Scientist: The target is RNA polymerase subunit sigma-70 from Planctomycetota, possibly one domain of it: MSEDRQLLKALQRGENAVWRQVYLEYKDDLLTVACSLVGDIDTAEDCLQEIFVSLASDGCKIRSNLKGYLLSCVVNRARRHLRRRYAQSNCQVNMRSRVSTPRHDASDPVNVLVRNDQIQMVTRALEKLPLEQREIVVLRLQGDMKFHQIAAMLDISLNTAQSRYRYGMEKLRQLLSKKEAI

The starting minibinder is: QEERERRRAIYEFVLEIMLVFIQAMDSGSPNPESVLKAMQEVVEEFEENNGFDPEWIEDYFERFKDIIFDD

Co-folded model of the target and the binder:
């Protein structure tokens, strides 16, 4: 918390070295949220790169809650990538090859795939959530945000944020049930 | 290459913690202590098999405790 304020003050003064510290401080939290939204690590990394390039160019104008701001940037970039992916799918132009991390393709020499079935189950379940529900679930569970913060970020009511969370969690429970999660 | 493997391992850890949490919720009224115990086992297994940045892993686990007690 106090580190956020020190980082924010340095950003407001235009100190370029602070961007590296911000990236190192938040990269894993931002990457996991982005990856859970888009379903692909390479696309998630592109989202982060775009965010920090933009911040380096425009600077930071917020006065508090640096993590929340960065997460809102992640949501917006993830939405953009997903809209492009959906549009490309529907027009039969196969642009999906540029997102080259398939769900179980052997293009990555993954270590044995020891947990592959469980990882794939969660990844597929997240992809089946409507994006509006997926965002709330991921922001709550991985972003460590309270519902009132999520509601403010997404410009929705608190009741809507809580309702979307409940619906998203219920769908995930059905898809990931211990009994015959197949 | 090493950084890519690290990022994938961290993401897989996060997904596995999420799976444990969601499956614990499947029983209706989850016992917070049993959920934390199941997550602890994932943390221990991940640290044993991957030996990088255990401080981040433990910070992540501590944040999940707040969610369990709030929800």
């Amino acid at each position: 918390m106090s580190e956020d304020r020190q980082l924010l003050k340095a950003l407001q003064r235009g100190e370029n070295a602070v961007w590296r510290q911000v990236y190192l401080e938040y990269k894993d939290d931002l990457l996991t949220v982005a990856c859970s939204l888009v379903g692909d690590i390479d696309t998630a990394e592109d989202c982060l790169q775009e965010i920090f390039v933009s911040l380096a160019s425009d600077g930071c104008k917020i006065r508090s809650n640096l993590k929340g701001y960065l997460l809102s940037c992640v949501v917006n970039r993830a939405r953009r990538h997903l809209r492009r992916r959906y549009a490309q799918s529907n027009c039969q132009v196969n642009m999906r090859s540029r997102v080259s991390t398939p769900r179980h393709d052997a293009s990555d020499p993954v270590n044995v795939l020891v947990r592959n079935d469980q990882i794939q189950m969660v990844t597929r379940a997240l992809e089946k959530l409507p994006l509006e529900q997926r965002e709330i679930v991921v922001l709550r569970l991985q972003g460590d945000m309270k519902f009132h913060q999520i509601a403010a970020m997404l410009d929705i009511s608190l009741n809507t944020a809580q309702s979307r969370y409940r619906y998203g969690m219920e769908k995930l429970r059905q898809l990931l049930s211990k009994k015959e999660a197949i | 290459q090493e950084e890519r493997e690290r990022r994938r391992a961290i993401y897989e850890f996060v997904l596995e913690i999420m799976l444990v949490f969601i499956q614990a919720m499947d029983s209706g009224s989850p016992n917070p202590e049993s959920v934390l115990k199941a997550m602890q086992e994932v943390v221990e297994e991940f640290e044993e098999n991957n030996g990088f940045d255990p401080e981040w892993i433990e910070d992540y686990f501590e944040r999940f405790k707040d969610i369990i007690f709030d929800d």

Colleague: All structures and binding effects here are computed rather than measured.

Scientist: Binder Ile10 and Trp56 touch target Asp28, and Ile67 touches target Arg140 and Leu141. Do Ile10Gln, Trp56Val and Ile67Gln improve affinity over the start?

Colleague: No, predicted affinity is poorer. Gln10 and Val56 only graze Asp28, and Gln67 keeps Leu141 but loses Arg140. Smaller or more polar side chains probably cover this surface less well.

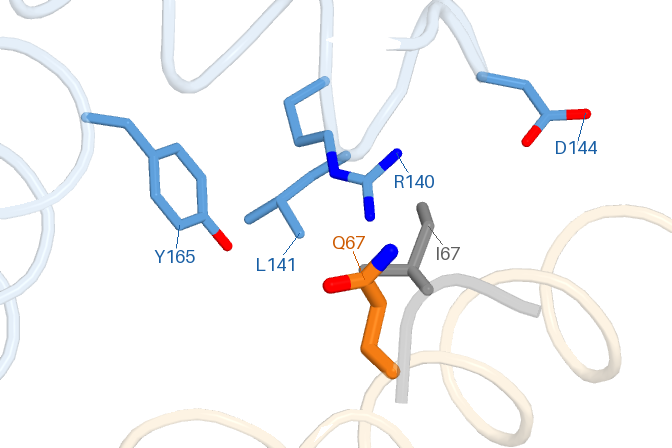
Ile67Gln near target Arg140 and Leu141, with the old side chain gray, the new one orange and target residues blue. These views use one predicted model apiece and draw its polar contacts as dashes; the text counts only contacts that most of the models share.

Scientist: Binder Glu16 pairs with target Arg115, Phe64 touches target Leu141, and Asp66 has no steady partner. How do you rate Glu16Leu, Phe64Trp and Asp66Arg?

Colleague: Positive, by prediction, making this the best design so far. Leu16 lies against target Arg115, Gln118 and Ile119, Trp64 keeps Leu141, and Arg66 forms a salt bridge with target Asp144. Broader nonpolar contact may outweigh the lost charge pair, though the mutations share the credit.

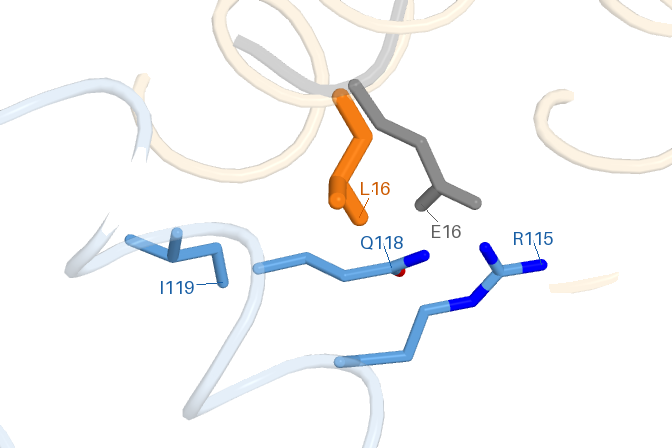
Glu16Leu beside target Arg115, Gln118 and Ile119.

Scientist: Binder Arg8 touches target Ile41, and Glu12 touches target Ile119. Would Arg8Glu and Glu12Gly, with Arg66Glu at the Asp144 bridge, beat that design?

Colleague: Probably not; they're predicted to be even. Glu8 keeps Ile41, Gly12 hardly reaches Ile119, and Glu66 sits near like-charged Asp144 but pairs with target Lys146. Changing partners may compensate for the charge reversal at 66.

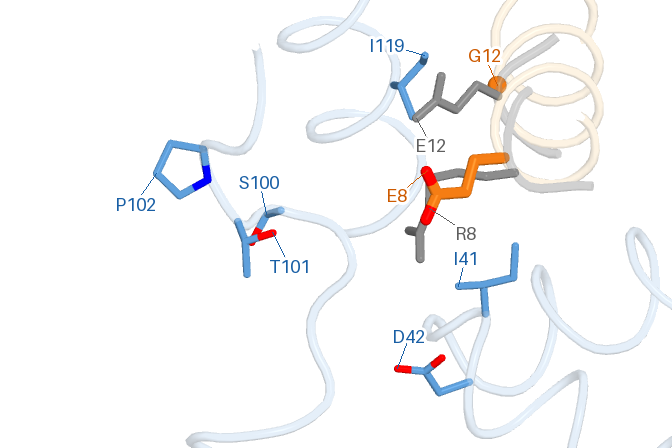
Arg8Glu and Glu12Gly near target Ile41 and Ile119.

Scientist: Binder Arg4, Glu45 and Arg66 pair with target Asp42, Arg115 and Asp144, respectively, while Arg8 touches Ile41. Do Arg4Glu, Arg8Lys, Glu45Thr and Arg66Gln raise binding?

Colleague: They don't; predicted binding is flat. All three salt bridges go, Glu4 faces like-charged Asp42, and Lys8 merely brushes Ile41. These bridges seem to add little, perhaps because water competes for exposed charges.

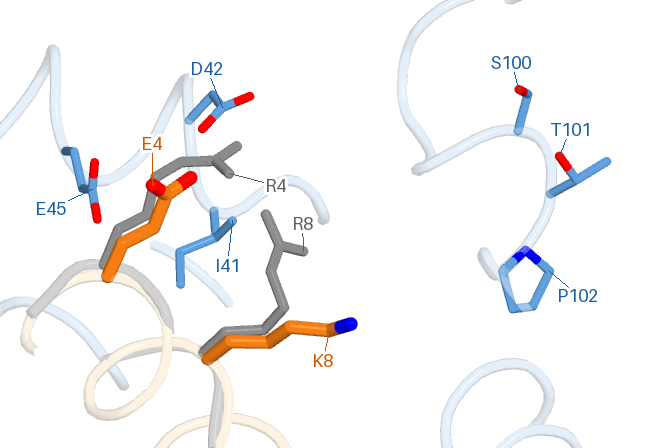
Arg8Lys and Arg4Glu near target Ile41 and Asp42.

Scientist: Binder Glu12 touches target Ile119, Arg63 pairs with target Asp29, Arg66 with Asp144, and Ile67 touches Leu141. With Glu12Gly, Arg63Met, Arg66Tyr and Ile67Glu, is binding tightened or loosened?

Colleague: Loosened, by the look of the prediction. Met63 loses Asp29, and Glu67 trades Leu141 for a bridge to target Arg140. Gly12 and Tyr66 make little contact, but changes there were tolerated earlier, so suspicion falls on 63 and 67.

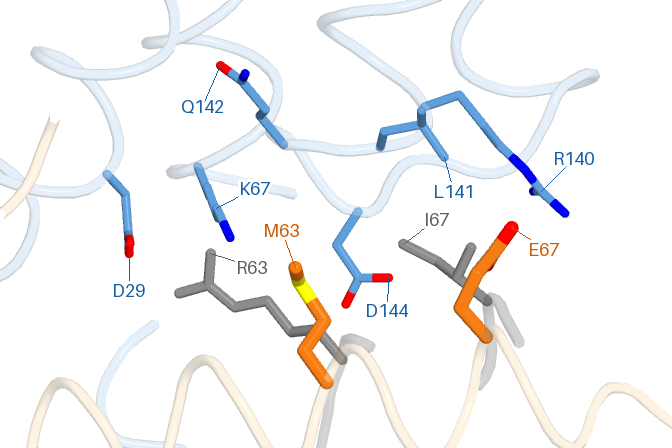
Arg63Met and Ile67Glu near target Asp29, Arg140 and Leu141.

Scientist: Binder Arg4 pairs with target Asp42, Leu15 touches target Val122, and Leu19 touches target Gln118, Val122 and Leu176. Do Arg4Asn, Leu15Glu and Leu19Ile improve on the best design so far?

Colleague: No, predicted affinity is far poorer. Asn4 loses its partner and Ile19 loses Leu176. Glu15 hydrogen-bonds to target Thr123, but placing a charge against nonpolar Val122 probably costs more than that returns.

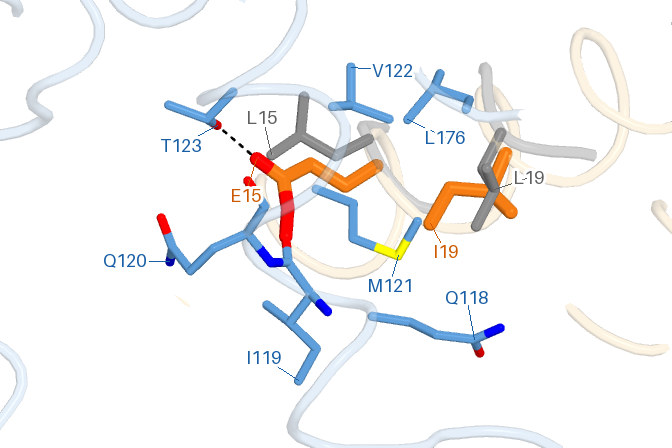
Leu15Glu and Leu19Ile near target Val122, Thr123 and Leu176.

Scientist: Binder Phe21 and Met25 touch target Met169, Phe21 also touches Leu141, and Arg8 touches Ile41. Are Arg8Ser, Phe21Lys and Met25Ala positive, negative or null?

Colleague: Strongly negative, the predictions say. Ser8 hardly reaches Ile41, and neither Lys21 nor Ala25 holds Met169. Lys21 still meets Leu141, but a charge likely suits this greasy patch poorly.

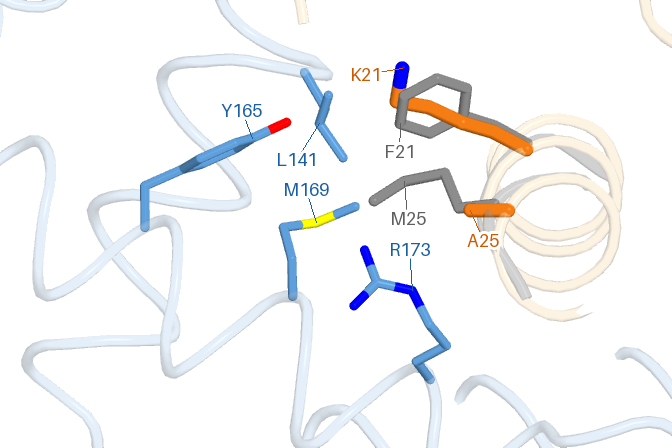
Phe21Lys and Met25Ala near target Leu141 and Met169.

Scientist: Binder Arg7 contacts target Leu31 and Glu45, and Tyr11 contacts target Cys35 and Ser36. The binder's own Glu45 pairs with Arg115, and Ile67 touches Leu141. Would Arg7Lys, Tyr11Arg, Glu45Tyr and Ile67Leu beat the best design so far?

Colleague: Most likely, yes; predicted binding improves, so all four are carried forward. Lys7 and Leu67 preserve their contacts, Arg11 keeps Cys35 and hydrogen-bonds to target Thr123, and Tyr45 rests against Arg115. The new bond or the aromatic contact may help, but neither is isolated.

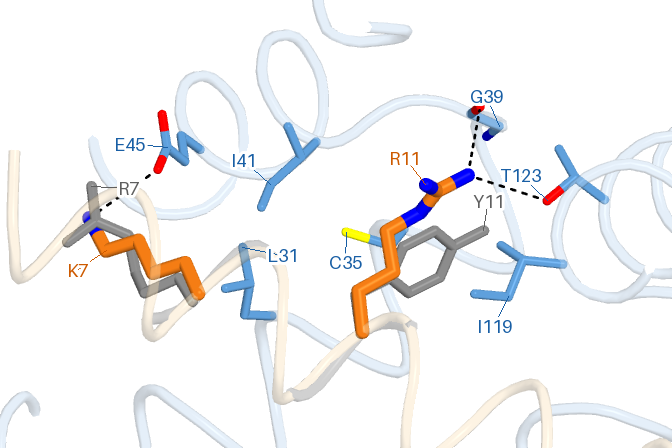
Tyr11Arg and Arg7Lys near target Leu31, Cys35, Glu45 and Thr123.

Scientist: Binder Arg8 now grazes Ile41, Met18 touches target Leu126 and Leu141, Asp26 hydrogen-bonds to target Ser177, and Arg63 pairs with Asp29. Do Arg8Glu, Met18Ile, Asp26Ile and Arg63Lys raise binding?

Colleague: They don't; predicted binding falls sharply. No reliable bound arrangement emerges, so contacts can't explain why.

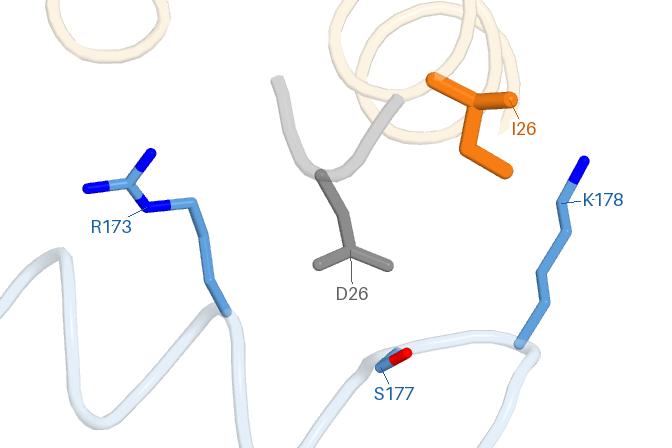
Asp26Ile near target Arg173 and Ser177, with the variant laid onto the earlier design's pose.

Scientist: Take Met18Ile and Asp26Val, at those same leucine and serine contacts, with Glu48Arg, where the binder has no steady partner. Tightened or loosened?

Colleague: Greatly loosened, as modelled. Ile18 leaves both leucines for target Gln142, Val26 touches target Arg173 and Ser177 without the hydrogen bond, and Arg48 finds no partner. Shorter, branched isoleucine probably can't reach where methionine does.

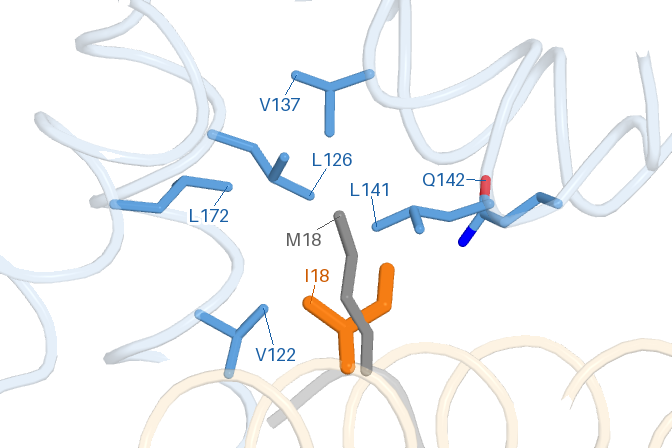
Met18Ile near target Leu126, Leu141 and Gln142.

Scientist: Binder Ile22 touches target Leu172, Arg173 and Leu176. Does Ile22Val, alongside Met18Ile and Asp26Val, give better affinity?

Colleague: No, predicted affinity is much poorer. Val22 keeps its partners, but Ile18 shifts to Val122 and Gln142, Val26 loses Ser177, and binder Gln23 loses its hydrogen bond to Leu176's backbone. This end of the helix seems less well anchored.

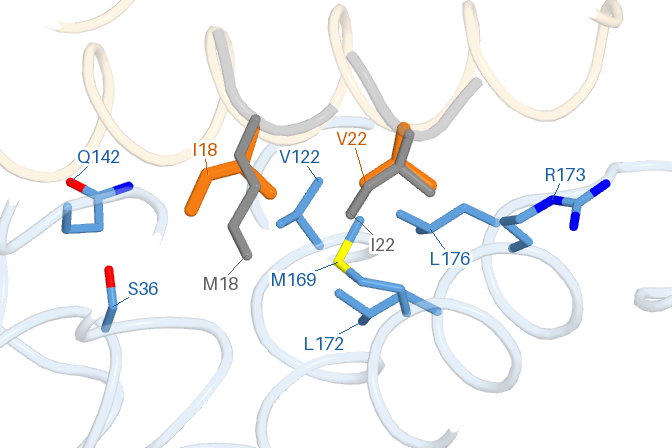
Ile22Val and Met18Ile near target Val122, Gln142, Leu172 and Leu176.

Scientist: Binder Val14 touches target Thr32 and Gln142, Gln23 contacts target Leu176 and Lys178, Tyr45 touches Arg115, and Trp64 touches Leu141. How do Val14Pro, Gln23Arg, Tyr45Leu and Trp64Tyr rate?

Colleague: Negative for predicted affinity. Pro14 loses Gln142 and may distort its helix. Arg23 keeps the backbone bond but sits beside like-charged Lys178, Leu45 scarcely reaches Arg115, and Tyr64 retains Leu141.

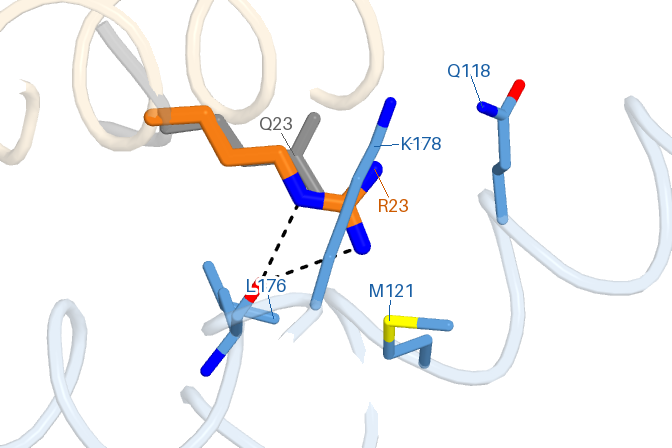
Gln23Arg near target Leu176 and Lys178.

Scientist: Binder Arg4 now lacks a steady partner, while Glu12, Leu15 and Arg63 contact target Ile119, Val122 and Asp29, respectively. Would Arg4Asp, Glu12Trp, Leu15Ile and Arg63Lys beat the best design so far?

Colleague: Probably not; they're predicted to fall far short. The binder has no dependable placement, leaving the cause open. Even conservative-looking swaps like Leu15Ile and Arg63Lys can't be presumed harmless.

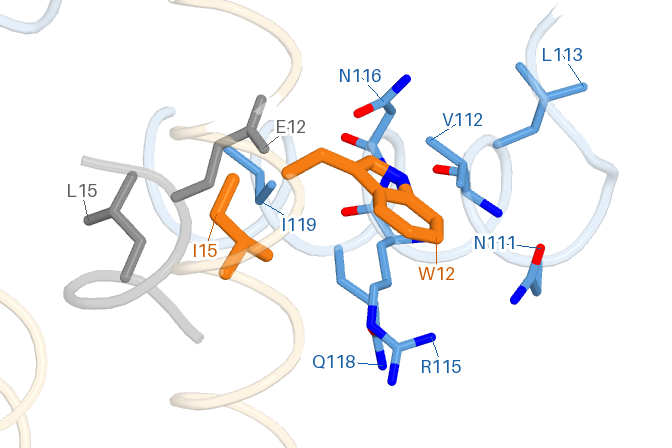
Leu15Ile and Glu12Trp near target Arg115 and Ile119, with the variant laid onto the earlier design's pose.

Scientist: Binder Gln1 has no steady contact, Arg8 grazes Ile41, and Met18 touches Leu126 and Leu141. Do Gln1Pro, Arg8Glu and Met18Ile raise binding?

Colleague: They don't; they lower it, by prediction. Pro1 stays unengaged, Glu8 touches Ile41, and Ile18 again abandons the leucines for Gln142. Arg8Glu was tolerated earlier, so Met18Ile is the likeliest cause. The steeper drops when Asp26 also changes suggest that it matters too.

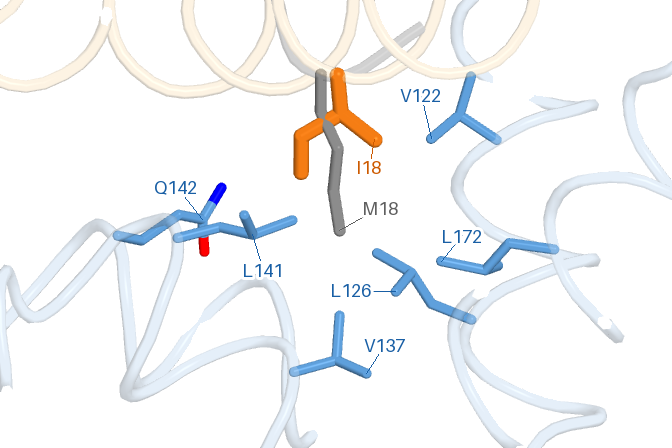
Met18Ile near target Val122, Leu126, Leu141 and Gln142.

Scientist: Binder Ile10 touches target Asp28, Leu15 touches Val122, Leu16 touches Arg115, Gln118 and Ile119, and Arg63 pairs with Asp29. Do Ile10Asn, Leu15Asn, Leu16Asp and Arg63Lys tighten or loosen binding?

Colleague: They loosen it greatly, going by the prediction, and no credible complex emerges. Stripping nonpolar side chains from the binding face is a plausible cause. However, every design without a reliable placement carries Arg63Lys, so it is also suspect.

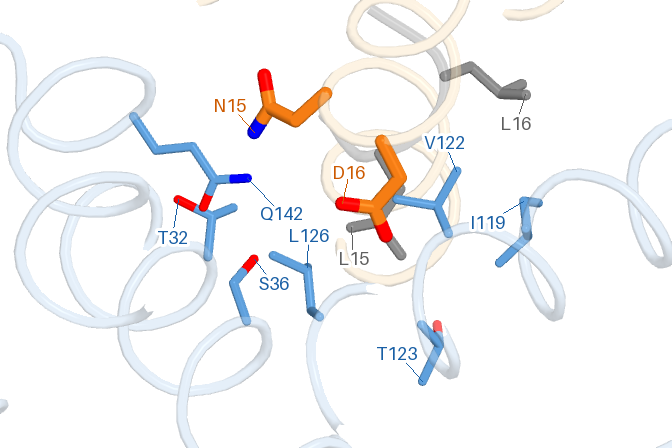
Leu15Asn and Leu16Asp near target Ile119 and Val122, with the variant laid onto the earlier design's pose.

Scientist: Which design is best overall?

Colleague: The one combining Glu16Leu, Phe64Trp and Asp66Arg with Arg7Lys, Tyr11Arg, Glu45Tyr and Ile67Leu. It has a confidently modelled interface and is predicted to bind far better than the start: QEERERKRAIREFVLLIMLVFIQAMDSGSPNPESVLKAMQEVVEYFEENNGFDPEWIEDYFERWKRLIFDD

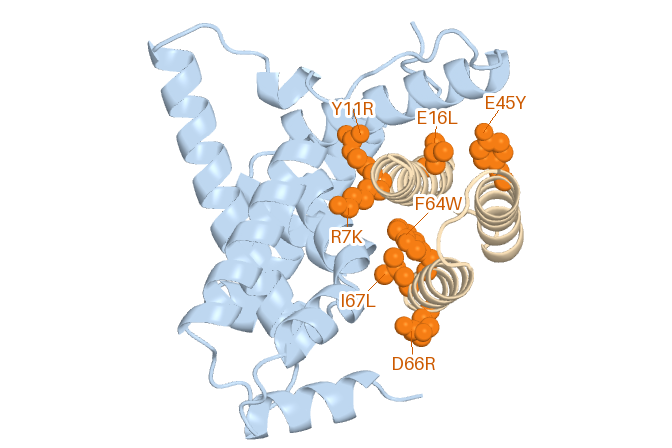
The final complex, with the target pale blue, the binder pale orange and side chains that differ from the start as orange spheres.

Scientist: So what does this target want from a binder?

Colleague: The predictions favor a nonpolar face on the binder's first helix: Leu15 and Leu19 against target Val122, Leu16 against Ile119, long, flexible Met18 reaching Leu126 and Leu141, Phe21 against Met169, and Ile22 against Leu172 and Leu176. Binder Trp64 and Leu67 add cover over Leu141, and aromatic Tyr45 lies against Arg115.

Around that face, they favor polar links from binder Arg11, Gln23, Asp26 and Arg63 to target Thr123, the Leu176 backbone, Ser177 and Asp29, respectively. Binder positions 4, 8 and 66 look more forgiving. Although the mutations all came in groups, the predictions argue against charges at 15, 21 or 67, isoleucine at 18, proline at 14, and replacing Asp26 or Arg63.